# Antibody swaps against Nse1

The target is Nse1 (non-structural maintenance of chromosomes element 1) from Schizosaccharomyces pombe: MEKERQDGLSDKHKFILQYIMCRTAGVDNEQVRELVQEQYGETATVEDVINELNNSLHNFDFKIKRVQDQLDGRLTLHFQNLSGDPVSQMATPYPPVQIELMRKIIEWIMKCDDYQYSLTTLQIQKLSRKEMGLAPSVIESHLHTFERDGWLRQREGIWTFTNHALAELDAYLHNEYESNLYECNACREIVIAGYVCDCGYCLHVYCCKHLAHVNCINCNTPWANATVIGRW

The starting Fv, with heavy (HC) and light (LC) chains each numbered sequentially: VH: QVQLQQSGPRLVRPSQTLSLTCAISGDSVSSNSVAWSWIRQSPSRGLEWLGRTYYRSKWYYDYAVSVKSRITVNPDTSRNQFTLQLNSVTPEDTALYYCARDQGIVGATHYYFDYWGQGTLVTVSS VL: QSALTQPASVSGSPGQSITISCTGTSSDVGGYNFVSWYQQHPDKAPKVLLYEVSNRPSGVSSRFSGSKSGNTASLTISGLQAEDQADYHCSSYTTSSTYVFGGGTKLTVL

In silico complex, binder last:
Amino acid sequence: MEKERQDGLSDKHKFILQYIMCRTAGVDNEQVRELVQEQYGETATVEDVINELNNSLHNFDFKIKRVQDQLDGRLTLHFQNLSGDPVSQMATPYPPVQIELMRKIIEWIMKCDDYQYSLTTLQIQKLSRKEMGLAPSVIESHLHTFERDGWLRQREGIWTFTNHALAELDAYLHNEYESNLYECNACREIVIAGYVCDCGYCLHVYCCKHLAHVNCINCNTPWANATVIGRW
Amino acid sequence: QVQLQQSGPRLVRPSQTLSLTCAISGDSVSSNSVAWSWIRQSPSRGLEWLGRTYYRSKWYYDYAVSVKSRITVNPDTSRNQFTLQLNSVTPEDTALYYCARDQGIVGATHYYFDYWGQGTLVTVSS
Amino acid sequence: QSALTQPASVSGSPGQSITISCTGTSSDVGGYNFVSWYQQHPDKAPKVLLYEVSNRPSGVSSRFSGSKSGNTASLTISGLQAEDQADYHCSSYTTSSTYVFGGGTKLTVL
């Protein structure tokens, strides 16, 4: 039996959805706000439109997630596939060797020493030769593909997850790397750029700045003495 | 527009469980930008926050210390509502109970309550 | 005992300015900038006036302003009007991921 709800998403909702879907690296919340106000009027909110979209998307195992940047707090919107294996979903257009490389890069990032949650190009090349037998030039090509497609980002040859990848991989990282995870005590999201106190209390860079505290609220040790998470 | 509609019994006997429901329209109980709180008000204590639930990567629950051993706040995504359960009530639990949306913005979980239910006066008496 | 201290009552004449204080601790008002203020008329639910110490939601008059110094937040109502007669509540988020409220202040417009 077909559902009685024949009134699907409006053309305006579909326009907003398509705008978000076409931008795999995520869309600035303010850009979406401008479009929402243009389509629905100045009193319309991004949150209301996204909630309506998500109510429809839920039936298809899709979701739009609002993600806060861990450094500067900028909000972006990301289209997610909630079904199945996130790594396989991320890597669907890739040959099997690139899928396996992505799984290994995820493992290497999550298990790297000294709280870095990032790898240099050289580290990735050495590990992939050792564990997969891949040539350095092949690795460079694959990394640029992952960067182009919005899964990894780099600065001066230091590679880590994008906000889009963190959103897509959230369940996978919790399931496979629970003992290697840090979660922010303020917002409950995974930390790859932040601080961890000796007592275990952990905050994103932005969440720490936003709380206006100079000391850890759990043990009163200065945040200046905390271990830095990530390379930012 | 967001609306919160409360329901539940208004008379509860001591030692029993107080149960209230808050139905949400215009938003989703699983929205990742807000949380859903219960607050009560009495002449002797004023407004008192009791607890909340919210969804990020999973469901989270925060409860006031004064009621933590007796309270449960449960989301219901299929009905788009959330409930308050307060066990082992005494006459001191007599109050006007509100559900409210915690508006979240950035960084921390939530800052203020922008939409409130109409209120339910619950009397705990034999 | 409410966790935040407000005066029980305050009064003013139309056109005057009044200020309501809300005093907490370093674990709430002093530790964060997550102070909010609510207006409550008889038999009505509270309505938010200010959040994050001094920000006004859309639709709230600019006659309402807020500030904070140390452990004390303040709500100021300028150009007092008869309709401002109500109860006023402060609230703060805490370092324990909870909320606390003040005891409330009854404003009488004379």
């Amino acid at each position: 039996m077909e559902k009685e709800r024949q009134d699907g998403l409006s053309d305006k909702h579909k326009f907003i959805l398509q705008y978000i879907m076409c931008r795999t690296a995520g869309v600035d919340n303010e850009q979406v706000r401008e479009l929402v106000q243009e389509q629905y009027g100045e009193t319309a909110t991004v949150e209301d439109v996204i909630n309506e979209l998500n109510n429809s998307l839920h039936n298809f195992d899709f979701k739009i997630k609002r993600v806060q940047d861990q450094l500067d707090g900028r909000l972006t919107l990301h289209f997610q596939n909630l079904s199945g294996d996130p790594v396989s979903q991320m890597a669907t257009p890739y040959p099997p060797v690139q899928i396996e490389l992505m799984r290994k890069i995820i493992e290497w990032i999550m298990k790297c020493d000294d709280y870095q949650y990032s790898l240099t190009t050289l580290q990735i090349q050495k590990l992939s030769r050792k564990e997969m037998g891949l040539a350095p030039s092949v690795i460079e090509s694959h990394l640029h593909t992952f960067e182009r497609d919005g899964w990894l980002r780099q600065r001066e040859g230091i590679w880590t997850f994008t906000n889009h990848a963190l959103a897509e991989l959230d369940a996978y990282l919790h399931n496979e790397y629970e003992s290697n995870l840090y979660e922010c005590n303020a917002c409950r999201e995974i930390v790859i750029a932040g601080y961890v106190c000796d007592c275990g209390y952990c905050l994103h860079v932005y969440c720490c700045k936003h709380l206006a505290h100079v000391n850890c609220i759990n043990c009163n040790t200065p945040w200046a003495n905390a271990t830095v998470i990530g390379r930012w | 527009q967001v609306q919160l509609q409360q329901s539940g019994p208004r008379l509860v006997r001591p030692s029993q469980t107080l149960s209230l429901t808050c139905a949400i329209s215009g938003d989703s109980v699983s929205s990742n930008s807000v949380a859903w709180s219960w607050i009560r008000q009495s002449p002797s204590r004023g407004l008192e926050w009791l607890g909340r639930t919210y969804y990020r990567s999973k469901w989270y629950y925060d409860y006031a210390v004064s009621v933590k051993s007796r309270i449960t706040v449960n989301p219901d995504t299929s009905r788009n509502q959330f409930t308050l359960q307060l066990n082992s009530v005494t006459p001191e639990d007599t109050a006007l109970y509100y559900c409210a949306r915690d508006q979240g913005i950035v960084g921390a979980t939530h800052y203020y309550f922008d939409y409130w239910g109409q209120g339910t006066l619950v009397t705990v008496s034999s | 005992q409410s966790a935040l201290t407000q005066p029980a009552s305050v009064s003013g004449s139309p056109g005057q300015s009044i200020t309501i204080s809300c005093t907490g601790t370093s674990s709430d008002v002093g530790g964060y900038n997550f102070v909010s203020w609510y207006q409550q008329h008889p038999d009505k639910a509270p309505k938010v006036l200010l959040y994050e110490v001094s920000n006004r939601p859309s639709g709230v008059s600019s006659r309402f302003s807020g500030s904070k110094s140390g452990n004390t937040a303040s709500l100021t109502i300028s150009g007092l009007q008869a309709e401002d007669q109500a109860d006023y509540h402060c609230s703060s988020y805490t370092t324990s991921s909870t909320y606390v409220f003040g005891g409330g202040t009854k404003l009488t417009v004379l």

Every structure and outcome here is a computed prediction, not a measurement.

## Round 1: HC S57R+Y60W+I105W+V106N + LC Y32W

Problem: Is predicted binding lower or higher after these swaps?

Solution: Neither; it is equally poor. Neither design docks reliably, leaving no contacts to interpret. The starting design remains the incumbent.

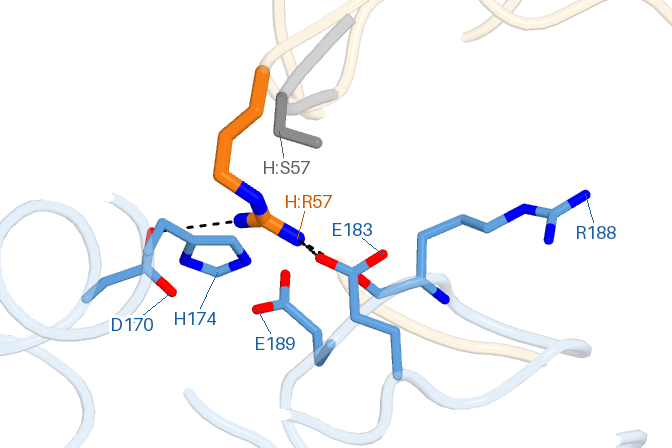
HC S57R (old side chain gray, new orange) is shown with target Asp170, His174, Glu183, Arg188 and Glu189 (blue). Here and below, any dashes link polar atoms that lie close in one sampled model; the text counts only contacts that most of the models share.

## Round 2: HC N32D+V106A+G107A+T109F+H110L

Problem: Would you call the result a stronger or weaker binder?

Solution: Stronger, by prediction, and it becomes the incumbent. A definite pose emerges: HC Asp32 forms a salt bridge with target Lys63, HC Ala107 rests against target Gln68, and HC Phe109 meets target Tyr206 and His210. HC Ala106 grazes target Arg66, while HC Leu110 has no steady partner. Charge pairing and aromatic packing plausibly help, though no swap is isolated.

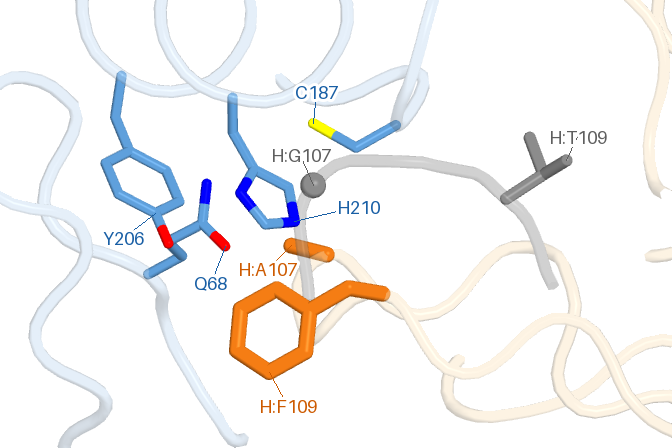
HC T109F+G107A is shown with target Gln68, Cys187, Tyr206 and His210.

## Round 3: HC S31D+Y61D+A107D

Problem: How do these swaps change binding?

Solution: They erode predicted binding and are dropped. The pose becomes uncertain. Of the replaced residues, only HC Ala107 has a steady partner, target Gln68, so charge may fit poorly there.

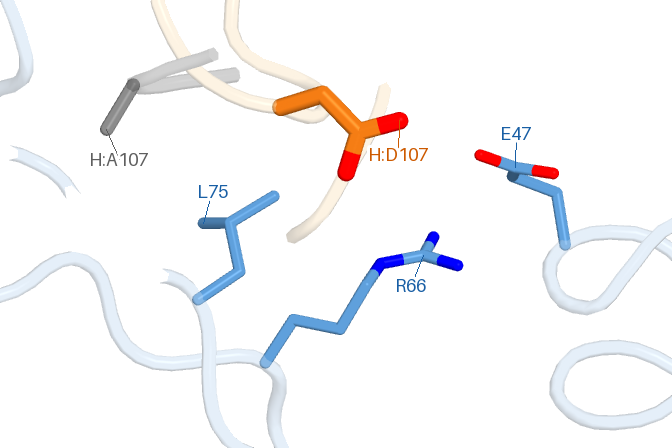
HC A107D is shown with target Glu47, Arg66 and Leu75.

## Round 4: HC Y60G+A107N + LC E52A

Problem: Would you expect these swaps to help engagement?

Solution: No, they are expected to hinder it; the incumbent stays. No reliable pose remains. Glycine removes the HC Tyr60 side chain, which hydrogen-bonds to target Glu183 and lies against target Arg188. Replacing HC Ala107, or LC Glu52 at the edge of target His210, may also matter.

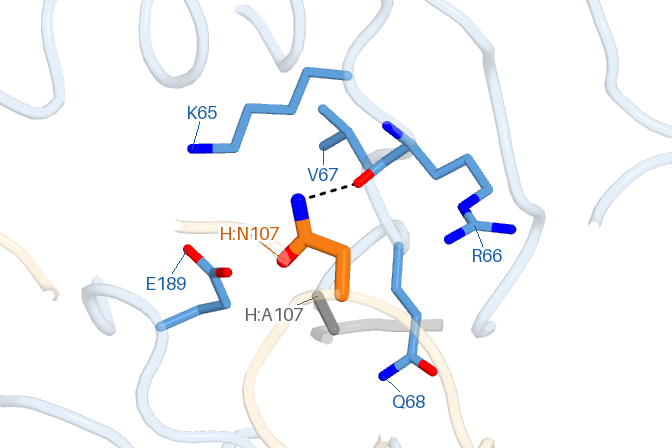
HC A107N is shown with target Lys65, Arg66, Gln68 and Glu189.

## Round 5: HC S31D+Y61D+I105Y

Problem: Is binding lower or higher afterwards?

Solution: Higher, as modelled, and all three swaps carry forward. HC position 31, previously unengaged, gains a salt bridge to target Lys63. Where HC Ile105 only brushes target Cys187, tyrosine packs against both it and target Arg188. HC position 61 stays unengaged. The pose shifts, and LC Tyr32 gains a hydrogen bond to target His213. Credit cannot be divided, but the two aspartates shared with round 3 suggest HC A107D is the liability there.

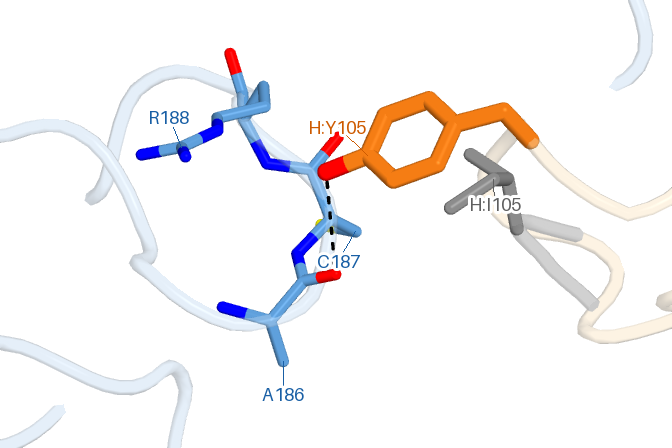
HC I105Y is shown with target Ala186, Cys187 and Arg188.

## Round 6: HC S57R+Y105I+A106D

Problem: Do these swaps make a stronger or weaker binder?

Solution: Neither; predicted binding is comparable, and the incumbent stays. HC Ser57 hydrogen-bonds to target Asp170 and His174. Arginine instead forms salt bridges with target Asp170 and Glu189, but approaches the target's positive Lys65. HC Ile105 and Asp106 contribute little contact, while HC Tyr54 loses its packing on target Arg188 and HC Tyr60 its bond to target Glu183. Gains and losses seem to cancel.

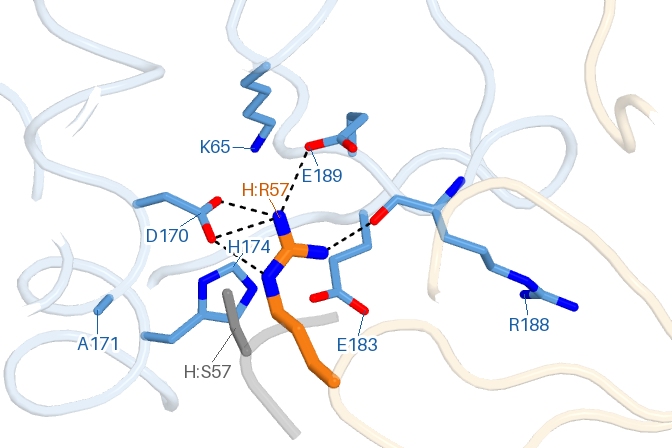
HC S57R is shown with target Lys65, Asp170, His174 and Glu189.

## Round 7: HC Y105I+L110Y

Problem: What does this pair do to binding?

Solution: It erodes computed binding and is discarded. HC Leu110 only skims target Glu47 and Arg66, whereas tyrosine packs against and hydrogen-bonds to target Tyr206 and His210. However, the pose shifts, taking HC Ile105 to target Leu75. HC Tyr54, Ser57 and Phe109 lose packing on target Arg188, His174 and His210 respectively, which may outweigh the gains.

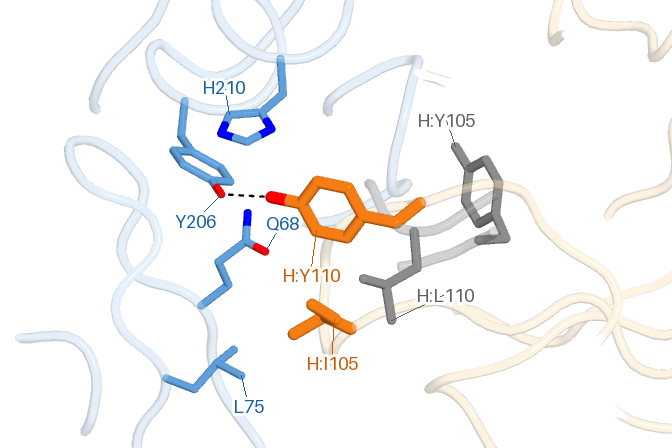
HC Y105I+L110Y is shown with target Gln68, Leu75, Tyr206 and His210.

## Round 8: HC Y105I + LC N33D+S97D

Problem: Should these swaps help the binder engage?

Solution: No, predicted engagement seems unaffected, and the incumbent stays. Packing at HC position 105 fades to light contact. LC position 33 remains unengaged, and LC position 97 trades a faint touch on target Asn185 for others on target Tyr201 and Ile217. Neither new aspartate finds a positive partner.

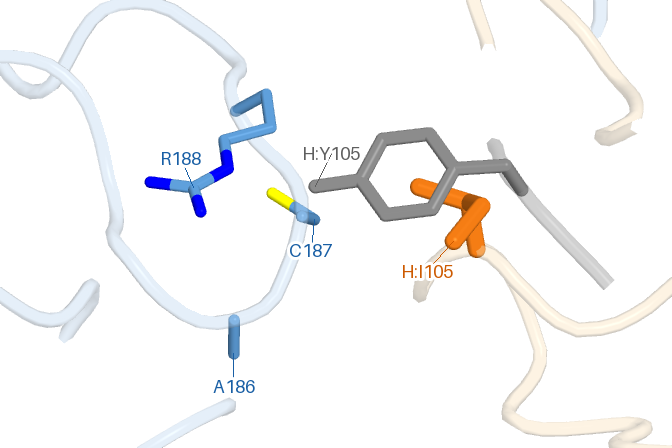
HC Y105I is shown with target Ala186, Cys187 and Arg188.

## Round 9: HC D27Y+Y105I+L110E

Problem: Does binding end up lower or higher?

Solution: Neither; the prediction is essentially the same, so nothing is kept. HC position 27 goes from grazing target His58 to packing against target Asn51, and HC Arg56 gains a salt bridge to target Glu189. Possibly offsetting this, HC Ile105 loses steady contact and HC Glu110 sits near the like-charged target Glu47.

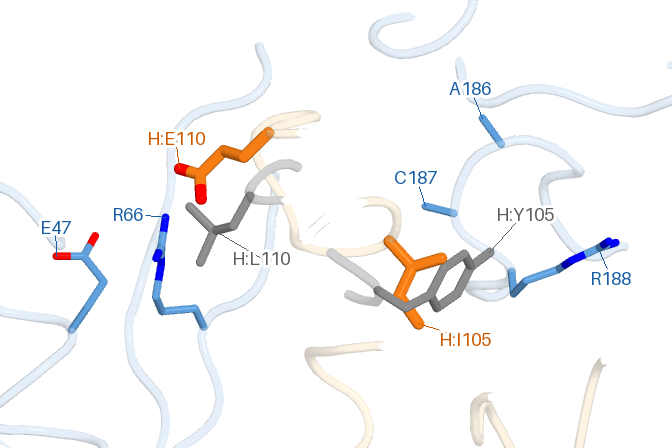
HC Y105I+L110E is shown with target Glu47, Arg66, Cys187 and Arg188.

## Round 10: HC S28R+V34Y+Y105I

Problem: Would you call this binder stronger or weaker?

Solution: Stronger, as computed, and it becomes the incumbent. HC Arg28 lies against target His58, which the shorter serine scarcely reaches. HC Tyr34 brushes target Glu47, where valine has no steady contact, and the HC Gly26 backbone gains a hydrogen bond to target Asn51. Since HC Ile105 gives up tyrosine's packing, the benefit plausibly comes from the first HC loop, although no swap is tested alone.

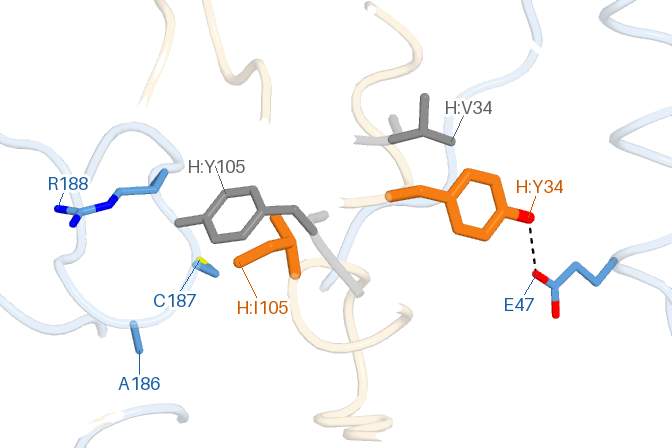
HC Y105I+V34Y is shown with target Glu47, Ala186, Cys187 and Arg188.

## Round 11: HC A106T

Problem: How does this swap affect binding?

Solution: It leaves predicted binding about as is, and alanine stays. Threonine loses only a glancing contact with target Arg66, which apparently matters little.

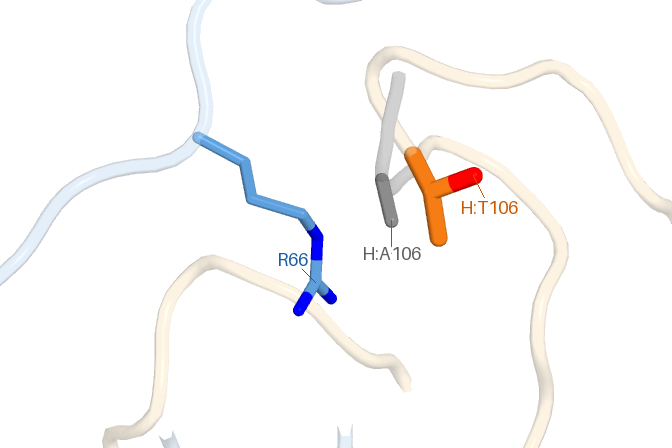
HC A106T is shown with target Arg66.

## Round 12: HC A107M

Problem: Would you expect methionine to help engagement?

Solution: No, it is predicted to hinder slightly and is dropped. Methionine meets target Leu75 instead of Gln68, and the pose shifts. The LC gains contacts with target His213 and Ile217, but HC Phe109 leaves target Tyr206 and LC Tyr32 leaves target Leu211. Together with rounds 3 and 4, this suggests that small, nonpolar alanine fits best.

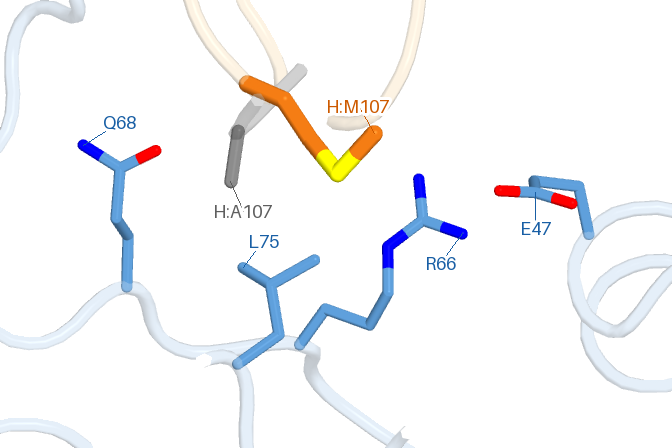
HC A107M is shown with target Glu47, Arg66, Gln68 and Leu75.

## Round 13: HC G26T

Problem: Is binding lower or higher with threonine?

Solution: Lower, by prediction, so glycine stays. Backbone hydrogen bonds to target Asn51 and Asn55 give way to one with target His58. The shifted pose adds polar contacts to target Lys63 and Asn51, but HC Arg28 and Ala107 lose their packing. Glycine may permit a loop shape that branched threonine resists.

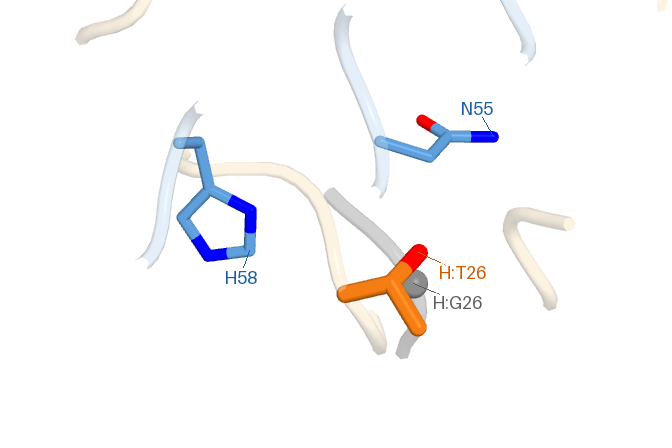
HC G26T is shown with target Asn55 and His58.

## Round 14: LC F34Y+Y93W

Problem: Is the resulting binder stronger or weaker?

Solution: Weaker, as modelled, and the incumbent stands. LC position 34 moves from brushing target Leu211 to packing against target His210, and the previously unengaged LC position 93 now grazes that leucine. HC Gly26 loses its bond to target Asn51, but the contacts do not clearly explain the decline.

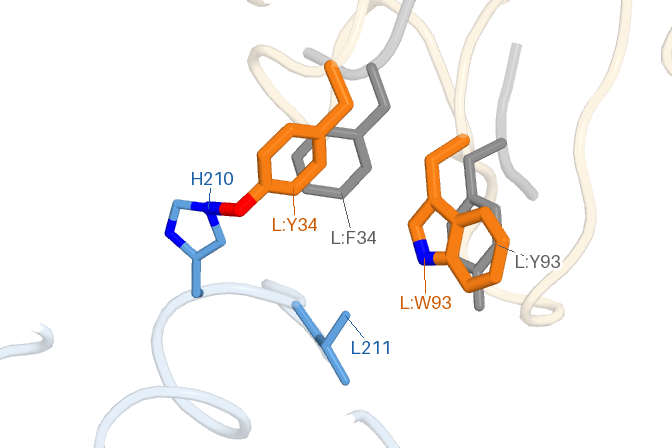
LC F34Y+Y93W is shown with target His210 and Leu211.

## What Nse1 wants from a binder

The best design, from round 10, carries HC S28R+S31D+N32D+V34Y+Y61D+V106A+G107A+T109F+H110L. It is predicted to bind far better than the start, with moderate confidence in its interface.

Final sequence: VH: QVQLQQSGPRLVRPSQTLSLTCAISGDRVSDDSYAWSWIRQSPSRGLEWLGRTYYRSKWYDDYAVSVKSRITVNPDTSRNQFTLQLNSVTPEDTALYYCARDQGIAAAFLYYFDYWGQGTLVTVSS VL: QSALTQPASVSGSPGQSITISCTGTSSDVGGYNFVSWYQQHPDKAPKVLLYEVSNRPSGVSSRFSGSKSGNTASLTISGLQAEDQADYHCSSYTTSSTYVFGGGTKLTVL

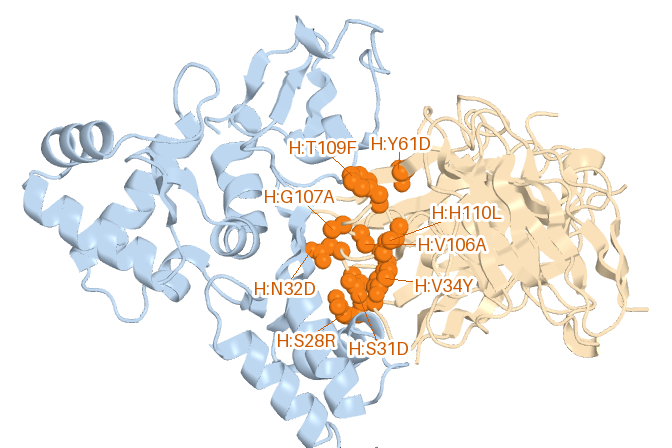
The final complex shows the target in pale blue, the binder in pale orange and the changed side chains as orange spheres.

In the first HC loop, the predictions favor Gly26 for backbone bonds to target Asn51 and Asn55, long HC Arg28 against target His58, and acidic HC Asp32 paired with target Lys63 and Lys65.

In the second, they retain HC Tyr54 and Tyr60 against target Arg188, positive HC Arg56 at target Glu189, and polar HC Ser57 at target Asp170 and His174.

They also favor small HC Ala107 against target Gln68 and two aromatic rings: HC Phe109 on target Tyr206, Cys207 and Leu211, and LC Tyr32 on target Leu211 and His213. HC positions 105 and 106 appear more tolerant.

The predictions disfavor threonine at HC position 26, larger residues at HC position 107, and LC F34Y+Y93W. HC Y60G and L110Y also look risky, though each appears only alongside other swaps. Added contacts seem to bring little when they displace established ones.